The target is a putative iron-only hydrogenase system regulator from Clostridia.

Target sequence: MSKIGVVSTILEHPKDIQDKYNDVVASFRGSIKGRMGIPFTDELSIISIALVGEYDDICNFTKELEELEGVTVNTSISKIEA

Starting minibinder: SISLLEIADLLEENARELAENFVAKNGKDEGALEHVDSALAVARRFLEYALAGDVERAREAAREYSENFPENGFIDEETGKKYSNAAYQ

Computed backbone of the complex, before any changes:
């Protein structure tokens, strides 16, 4: 059953990783509902993604993002179903 | 059921938590959390309008977001993509 989640990331070296990052996002097996860039430091932004998907798909998505160099991830999955 | 406000709250809490943890682990930036909070306050209005289907007010809020936060925190030679724009999918 589908869950609502938020996955926020910081890319420390976006020029080096952005293509791979975008490929991972495009491969998400659920539905992306929104993406927002949030200013953070002078050098870094946060990218937050609101999404719906199966629990395991969101966890795999998180794992794939965490495997990218210089990417820090925070994932929240609502216990309330979509 | 989940309300539009619960989705917006989850986003804000998640993004702020990431920012707080990153600052705690990687060192100080006195203005970074304020930047995040300021952007989230504007982004909340966009999300509320977009989720309610009020396209015109959502577009207005997205334009305001882009005008108030035109650059990400990157200095020189980052991506050509702005991460400060609110997006509705």
């Amino acid at each position: 059953m589908s869950k609502i989640g938020v996955v926020s990331t910081i890319l420390e070296h976006p020029k080096d990783i952005q293509d791979k990052y975008n490929d991972v996002v495009a491969s998400f097996r659920g539905s992306i509902k929104g993406r927002m860039g949030i200013p953070f430091t002078d050098e870094l932004s946060i990218i937050s993604i609101a999404l719906v998907g199966e629990y395991d798909d969101i966890c795999n998505f998180t794992k794939e993002l965490e495997e990218l160099e210089g990417v820090t991830v925070n994932t929240s999955i609502s216990k309330i179903e979509a | 059921s989940i309300s539009l406000l619960e989705i917006a709250d989850l986003l804000e809490e998640n993004a702020r938590e990431l920012a707080e943890n990153f600052v705690a682990k990687n060192g100080k930036d006195e203005g970074a959390l304020e930047h995040v909070d300021s952007a989230l306050a504007v982004a909340r209005r966009f999300l509320e309008y977009a989720l309610a289907g009020d396209v015109e007010r959502a577009r207005e809020a997205a334009r305001e977001y882009s005008e108030n936060f035109p650059e990400n925190g990157f200095i020189d030679e980052e991506t050509g993509k702005k991460y400060s724009n609110a997006a509705y999918q």

All structures and outcomes here were computed from a structural model, so they are plausible predictions that no experiment has checked.

## Round 1: N14Y and F22Q

Both swaps were in binder helix 1. Asn14 had hydrogen-bonded to target Ser8, Asn74 and Ser76, while Phe22 had rested against target Ile10, Glu12, Phe40, Leu44 and Thr72.

The variant ranked far worse than the starting design, which remained the incumbent. It could not be placed reliably on the target. Tyrosine may have been too bulky for the polar network, or glutamine too polar for the largely hydrophobic patch.

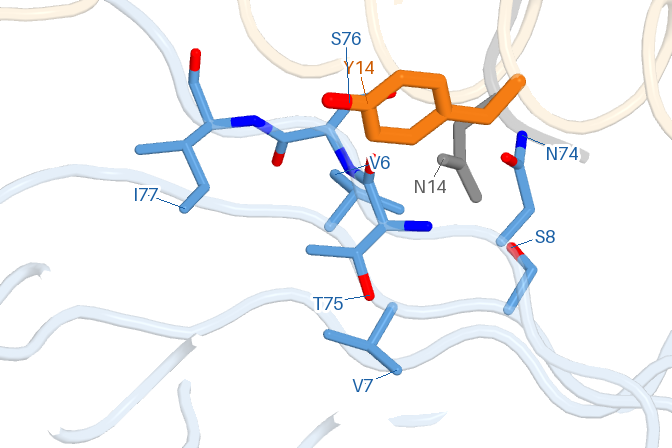
N14Y laid onto the earlier pose, with the old side chain gray, the new one orange and target residues, including Ser8, Asn74 and Ser76, blue. Here and below, any dashes link polar atoms that lie close in one sampled model; the text counts only contacts that most of the models share.

## Round 2: L10Q, F22L and Y65W

Besides Phe22, this round changed binder Leu10 in helix 1, which had touched target Val6, Ser76 and Ser78, and binder Tyr65 in helix 3, which had met target Met36 and hydrogen-bonded to the Gly37 backbone.

A large predicted loss followed, with no dependable pose. Tryptophan lacks tyrosine's hydroxyl, and the other swaps reduced hydrophobic surface, so any of them could have contributed.

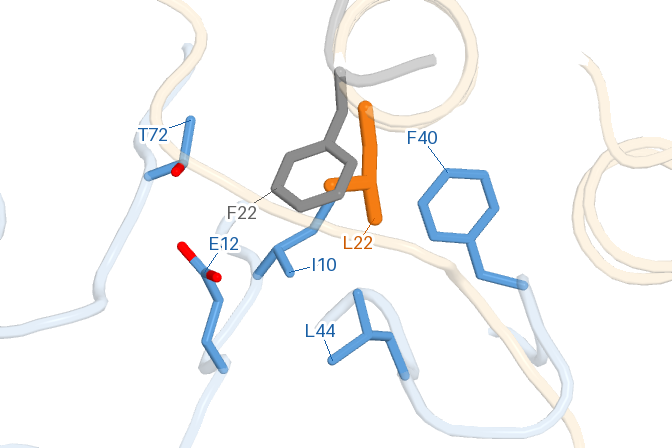
F22L laid onto the earlier pose, among target Ile10, Glu12, Phe40, Leu44 and Thr72.

## Round 3: E17R, F69I and T79S

Glu17 in binder helix 1 had hydrogen-bonded to target Asn74. In the binder's loops, Phe69 had leaned on target Pro39, and Thr79 had no lasting partner.

These swaps were predicted to weaken binding greatly. The binder's placement became uncertain, so no contacts could show which was responsible.

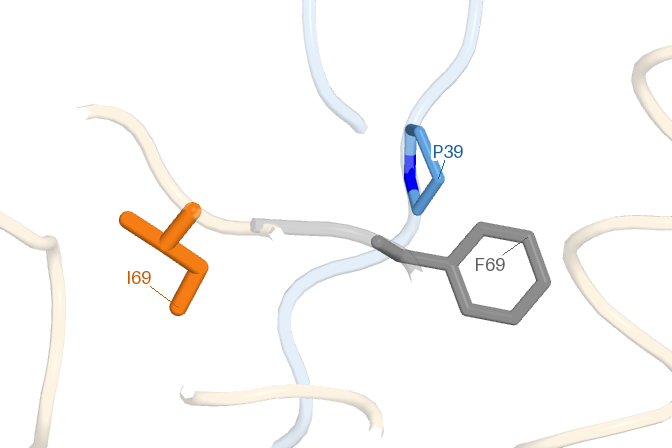
F69I laid onto the earlier pose, beside target Pro39.

## Round 4: A32R

Ala32 in binder helix 2 had sat against target Phe40.

Arginine ranked level with the incumbent and was not kept. It retained that contact and reached target Thr41, suggesting that the position had room for a long side chain but little use for one.

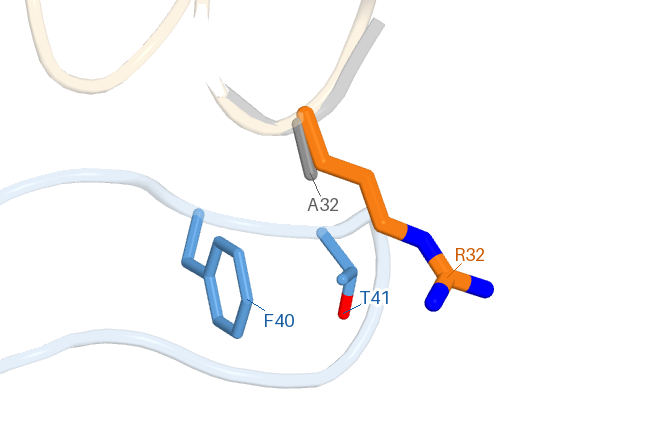
A32R beside target Phe40 and Thr41.

## Round 5: L10I, F69Y and F74K

Binder Leu10 had lain against target Val6, Ser76 and Ser78, and binder Phe69 against target Pro39. Phe74, in the binder's strand, had made no consistent contact.

The variant ranked far worse and yielded no trustworthy pose, leaving the cause open. Even mild-looking swaps can carry risk: isoleucine branches close to the backbone and suits helices less well than leucine.

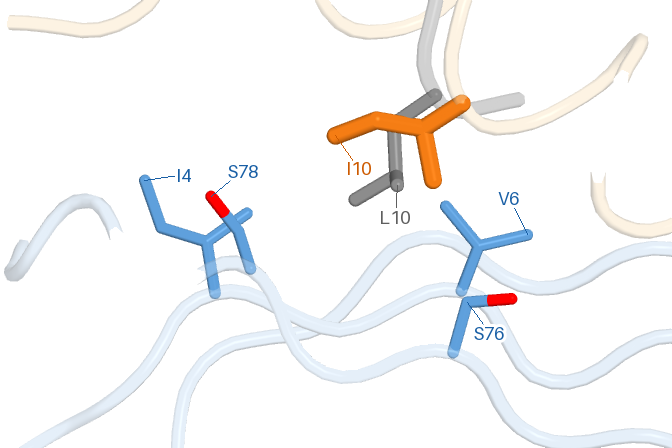
L10I laid onto the earlier pose, near target Ile4, Val6, Ser76 and Ser78.

## Round 6: G73E

Gly73 lay in the binder's strand and had no regular contact with the target.

The swap brought a predicted gain and became the incumbent. The pose shifted, and Glu73 formed a backbone-to-backbone hydrogen bond with target Arg35. Binder Leu11 reached target Ile49 and Ala50, while binder Leu10 drew away from target Val6 and Ser76. Since the new bond used only backbone atoms, the benefit may have come from replacing flexible glycine and steadying the strand.

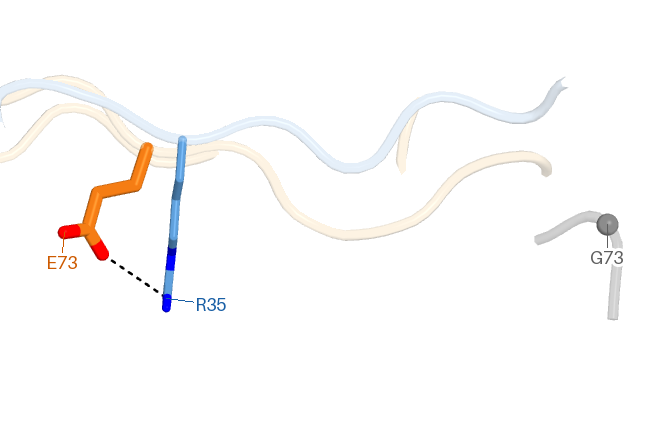
G73E beside target Arg35, with the old binder laid onto the new pose.

## Round 7: L11M and P70G

Leu11 in binder helix 1 had nestled among target Val6, Met36, Ser48, Ile49 and Ala50. Pro70, in the binder's strand, had no stable partner.

This pair was expected to enhance affinity and was carried forward. Met11 kept leucine's contacts and extended to target Gly34 and Arg35, although some packing elsewhere lapsed. Gly70 made no lasting contact yet. Methionine's flexible reach may have filled the site better, or removing proline may have freed the strand to settle.

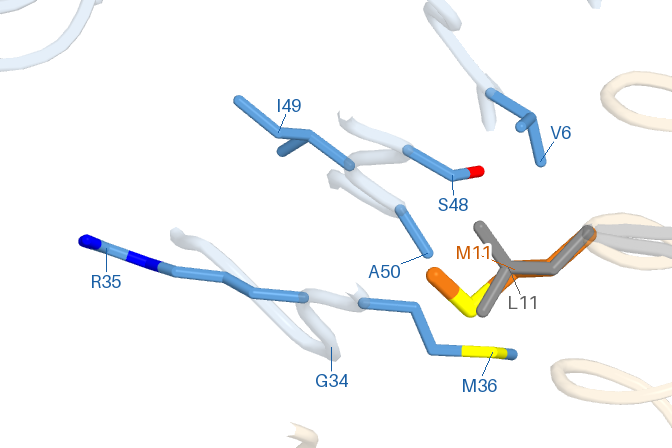
L11M among target Val6, Gly34, Arg35, Met36, Ser48, Ile49 and Ala50.

## Round 8: L4Y

Leu4, early in binder helix 1, had only grazed target Lys33.

Tyrosine ranked worse and was dropped. It too merely brushed Lys33, so its extra bulk bought no packing. Binder Asp29 lost touch with target Thr41, but the contacts offered no clear explanation.

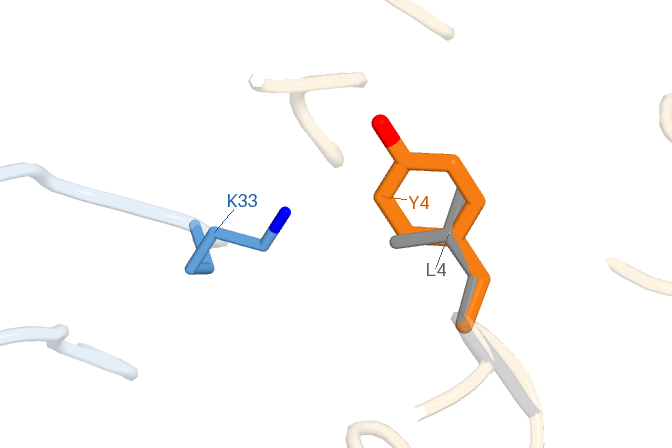
L4Y near target Lys33.

## Round 9: A43M and N72L

Both binder positions faced target Met36. Ala43 in helix 2 had scarcely reached it, whereas Asn72 in the strand had rested on it.

The swaps were predicted to strengthen binding, and both joined the incumbent. Each new side chain packed against Met36, and binder His35 gained a hydrogen bond to the backbone of target Pro39. A more hydrophobic surround probably suited the target's methionine, though neither swap was tested alone.

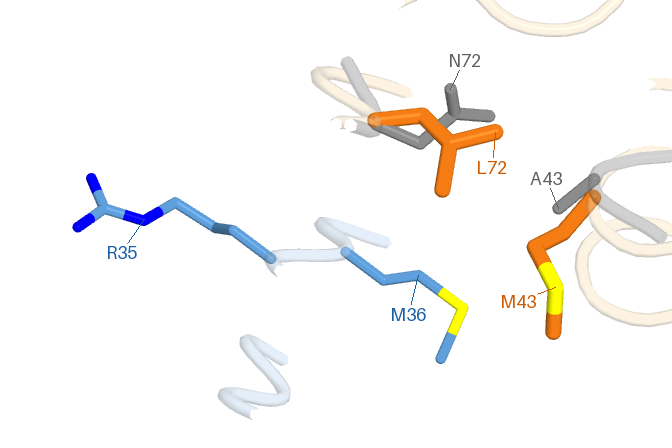
N72L and A43M beside target Arg35 and Met36.

## Round 10: L10M

In the incumbent, binder Leu10 had only skimmed target Ile4, Val6 and Ser78.

Predicted affinity hardly moved, and leucine stayed. Met10 packed against target Val6, Ser76 and Ser78, but binder Glu77 lost its salt bridge to target Lys33. Gains and losses may have cancelled.

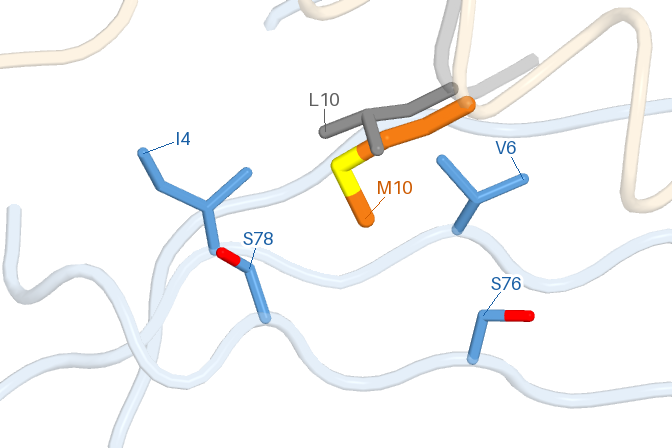
L10M near target Ile4, Val6, Ser76 and Ser78.

## Round 11: E77M

From a binder loop, Glu77 had formed that salt bridge with target Lys33 and a hydrogen bond with target Ser31.

The ranking was essentially unchanged, so the incumbent stood. Met77 lay against target Lys33, Val52 and Ala82, and this packing apparently made up for the lost polar bonds.

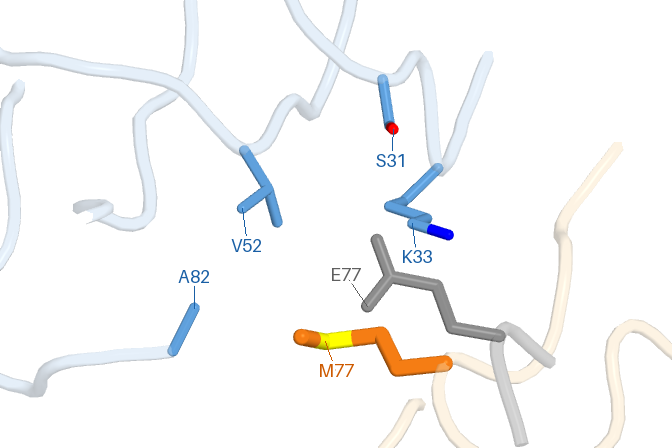
E77M among target Ser31, Lys33, Val52 and Ala82.

## Round 12: N14M and E77L

Binder Asn14 had maintained its hydrogen bonds to target Ser8, Asn74 and Ser76, and binder Glu77 its links to target Ser31 and Lys33.

The pair was expected to reduce affinity and was set aside. Met14 touched target Val6, Asn74, Thr75 and Ser76 without hydrogen bonding, while Leu77 met target Ile4 and Lys33. Position 77 had already tolerated a hydrophobic residue, so losing the asparagine's network was the likelier cause.

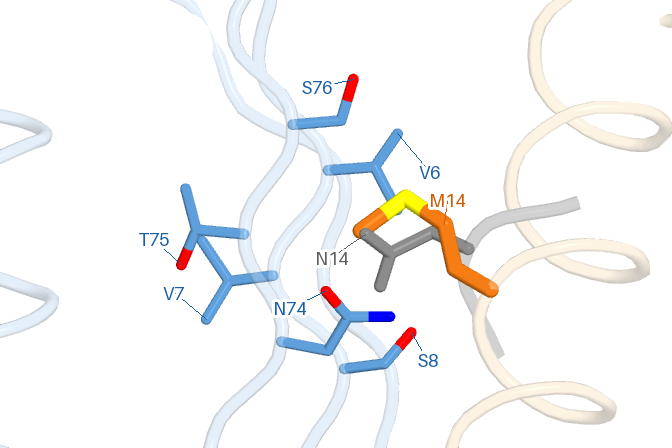
N14M among target Val6, Ser8, Asn74, Thr75 and Ser76.

## Round 13: L40V and F69W

Leu40 in binder helix 2 had contacted target Met36, and binder Phe69 had contacted target Pro39.

The variant roughly tied with the incumbent and was not adopted. Val40 still reached Met36, while Trp69 settled on target Ile38 instead. The swaps seemed to redistribute packing without improving it.

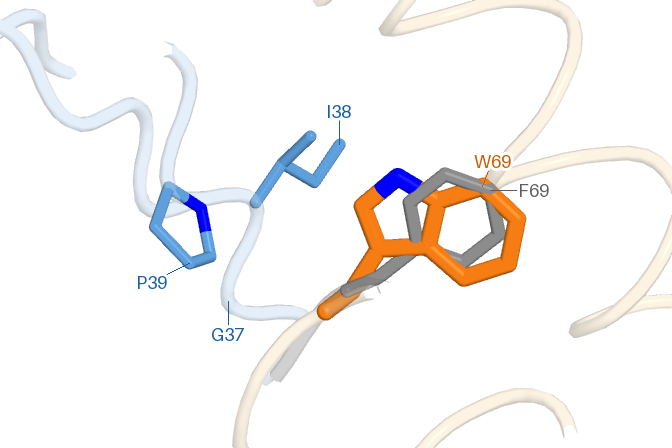
F69W near target Gly37, Ile38 and Pro39.

## Round 14: D29Y, L40F and M43A

Asp29, in a binder loop, no longer had a steady partner. Leu40 and Met43 in binder helix 2 had both touched target Met36.

Together the swaps ranked better and gave a new incumbent. Tyr29 lay against target Phe40 and Leu44, the binder's new Phe40 spanned target Met36 and Ile38, and the restored Ala43 still met Met36. The rings plausibly covered more hydrophobic surface, with alanine perhaps making room, but their separate effects were unknown. Methionine at position 43 was evidently dispensable in this setting.

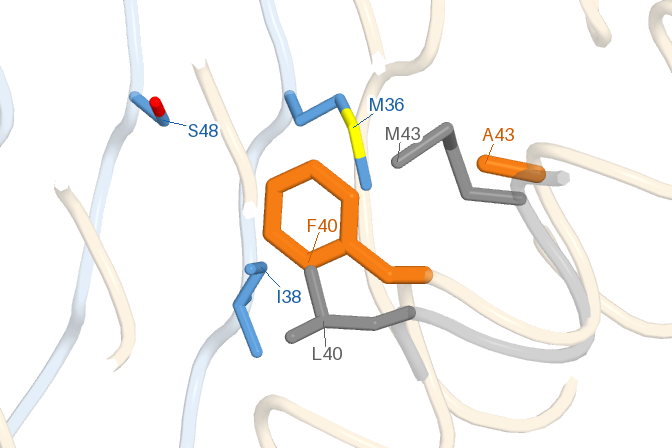
L40F and M43A near target Met36, Ile38 and Ser48.

## Round 15: S38E, R57K and I75L

Binder Ser38 in helix 2 and Arg57 in helix 3 had made no persistent target contact. Ile75 in the binder's strand had paired its backbone with that of target Lys33.

No appreciable change in binding was predicted, and the incumbent remained. Glu38 and Lys57 found no partners, and Leu75 preserved the backbone bond, which likely explained the tie.

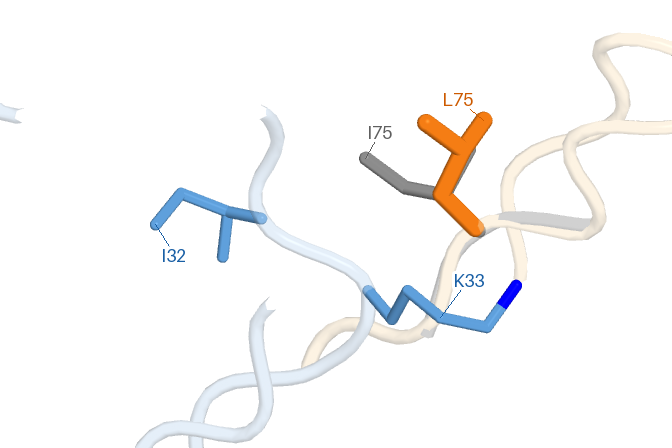
I75L beside target Ile32 and Lys33.

## Round 16: E73L and I75T

Binder Glu73 and Ile75 had hydrogen-bonded, backbone to backbone, with target Arg35 and Lys33 respectively.

The variant ranked about the same and was not retained. Both bonds survived the changes in side-chain chemistry, supporting the inference that G73E had helped through strand conformation rather than charge.

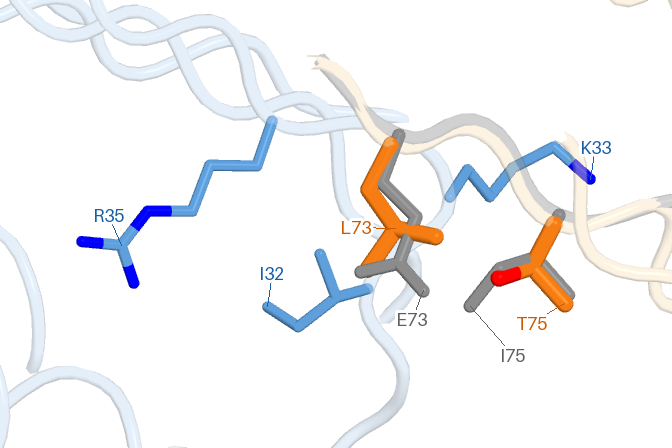
E73L and I75T alongside target Ile32, Lys33 and Arg35.

## The resulting design

The overall best was the variant from round 14, which ranked far better than the start and had a confidently predicted interface. It carried L11M, D29Y, L40F, P70G, N72L and G73E.

Final sequence: SISLLEIADLMEENARELAENFVAKNGKYEGALEHVDSAFAVARRFLEYALAGDVERAREAAREYSENFGELEFIDEETGKKYSNAAYQ

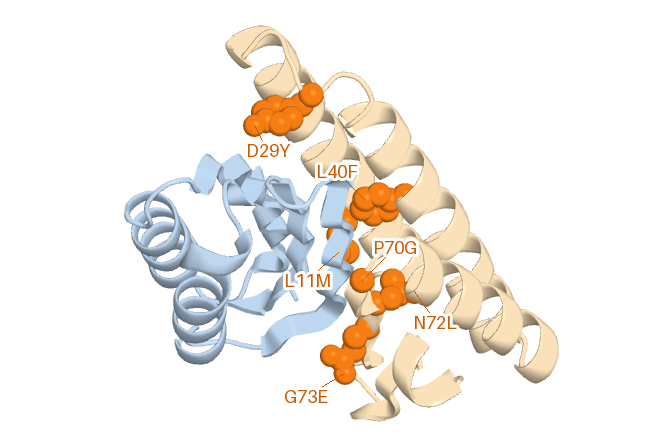
The whole final complex, with the target pale blue, the binder pale orange and side chains that differ from the start as orange spheres.

The predictions favored a helix laid across the target's strands, with a small polar anchor among hydrophobic residues. Binder Asn14 bonded to target Ser8, Asn74 and Ser76. Nearby, a long, flexible Met11 reached target Val6, Met36 and Ala50, while binder Leu18 and Phe22 covered target Ile10 and Thr72.

They also favored enclosing target Met36 with hydrophobic or aromatic groups, here binder Phe40, Tyr65, Leu72 and Phe74, with alanine sufficing at position 43. An aromatic at binder position 29 extended the cover to target Phe40 and Leu44. The binder's strand paired with the target backbone through Gly70 and Glu71 at target Gly37, Glu73 at target Arg35 and Ile75 at target Lys33. Positions 73 and 75 accepted quite different side chains.

The predictions argued against glycine at binder position 73, tyrosine at position 4 and bulky replacements for Asn14. Replacing binder Phe22 also looked risky, although it was only tried alongside other swaps. Extra contacts at binder positions 10, 32 and 77 brought no predicted gain, so the priorities were the polar anchor, the paired strand and the hydrophobic cover around target Met36.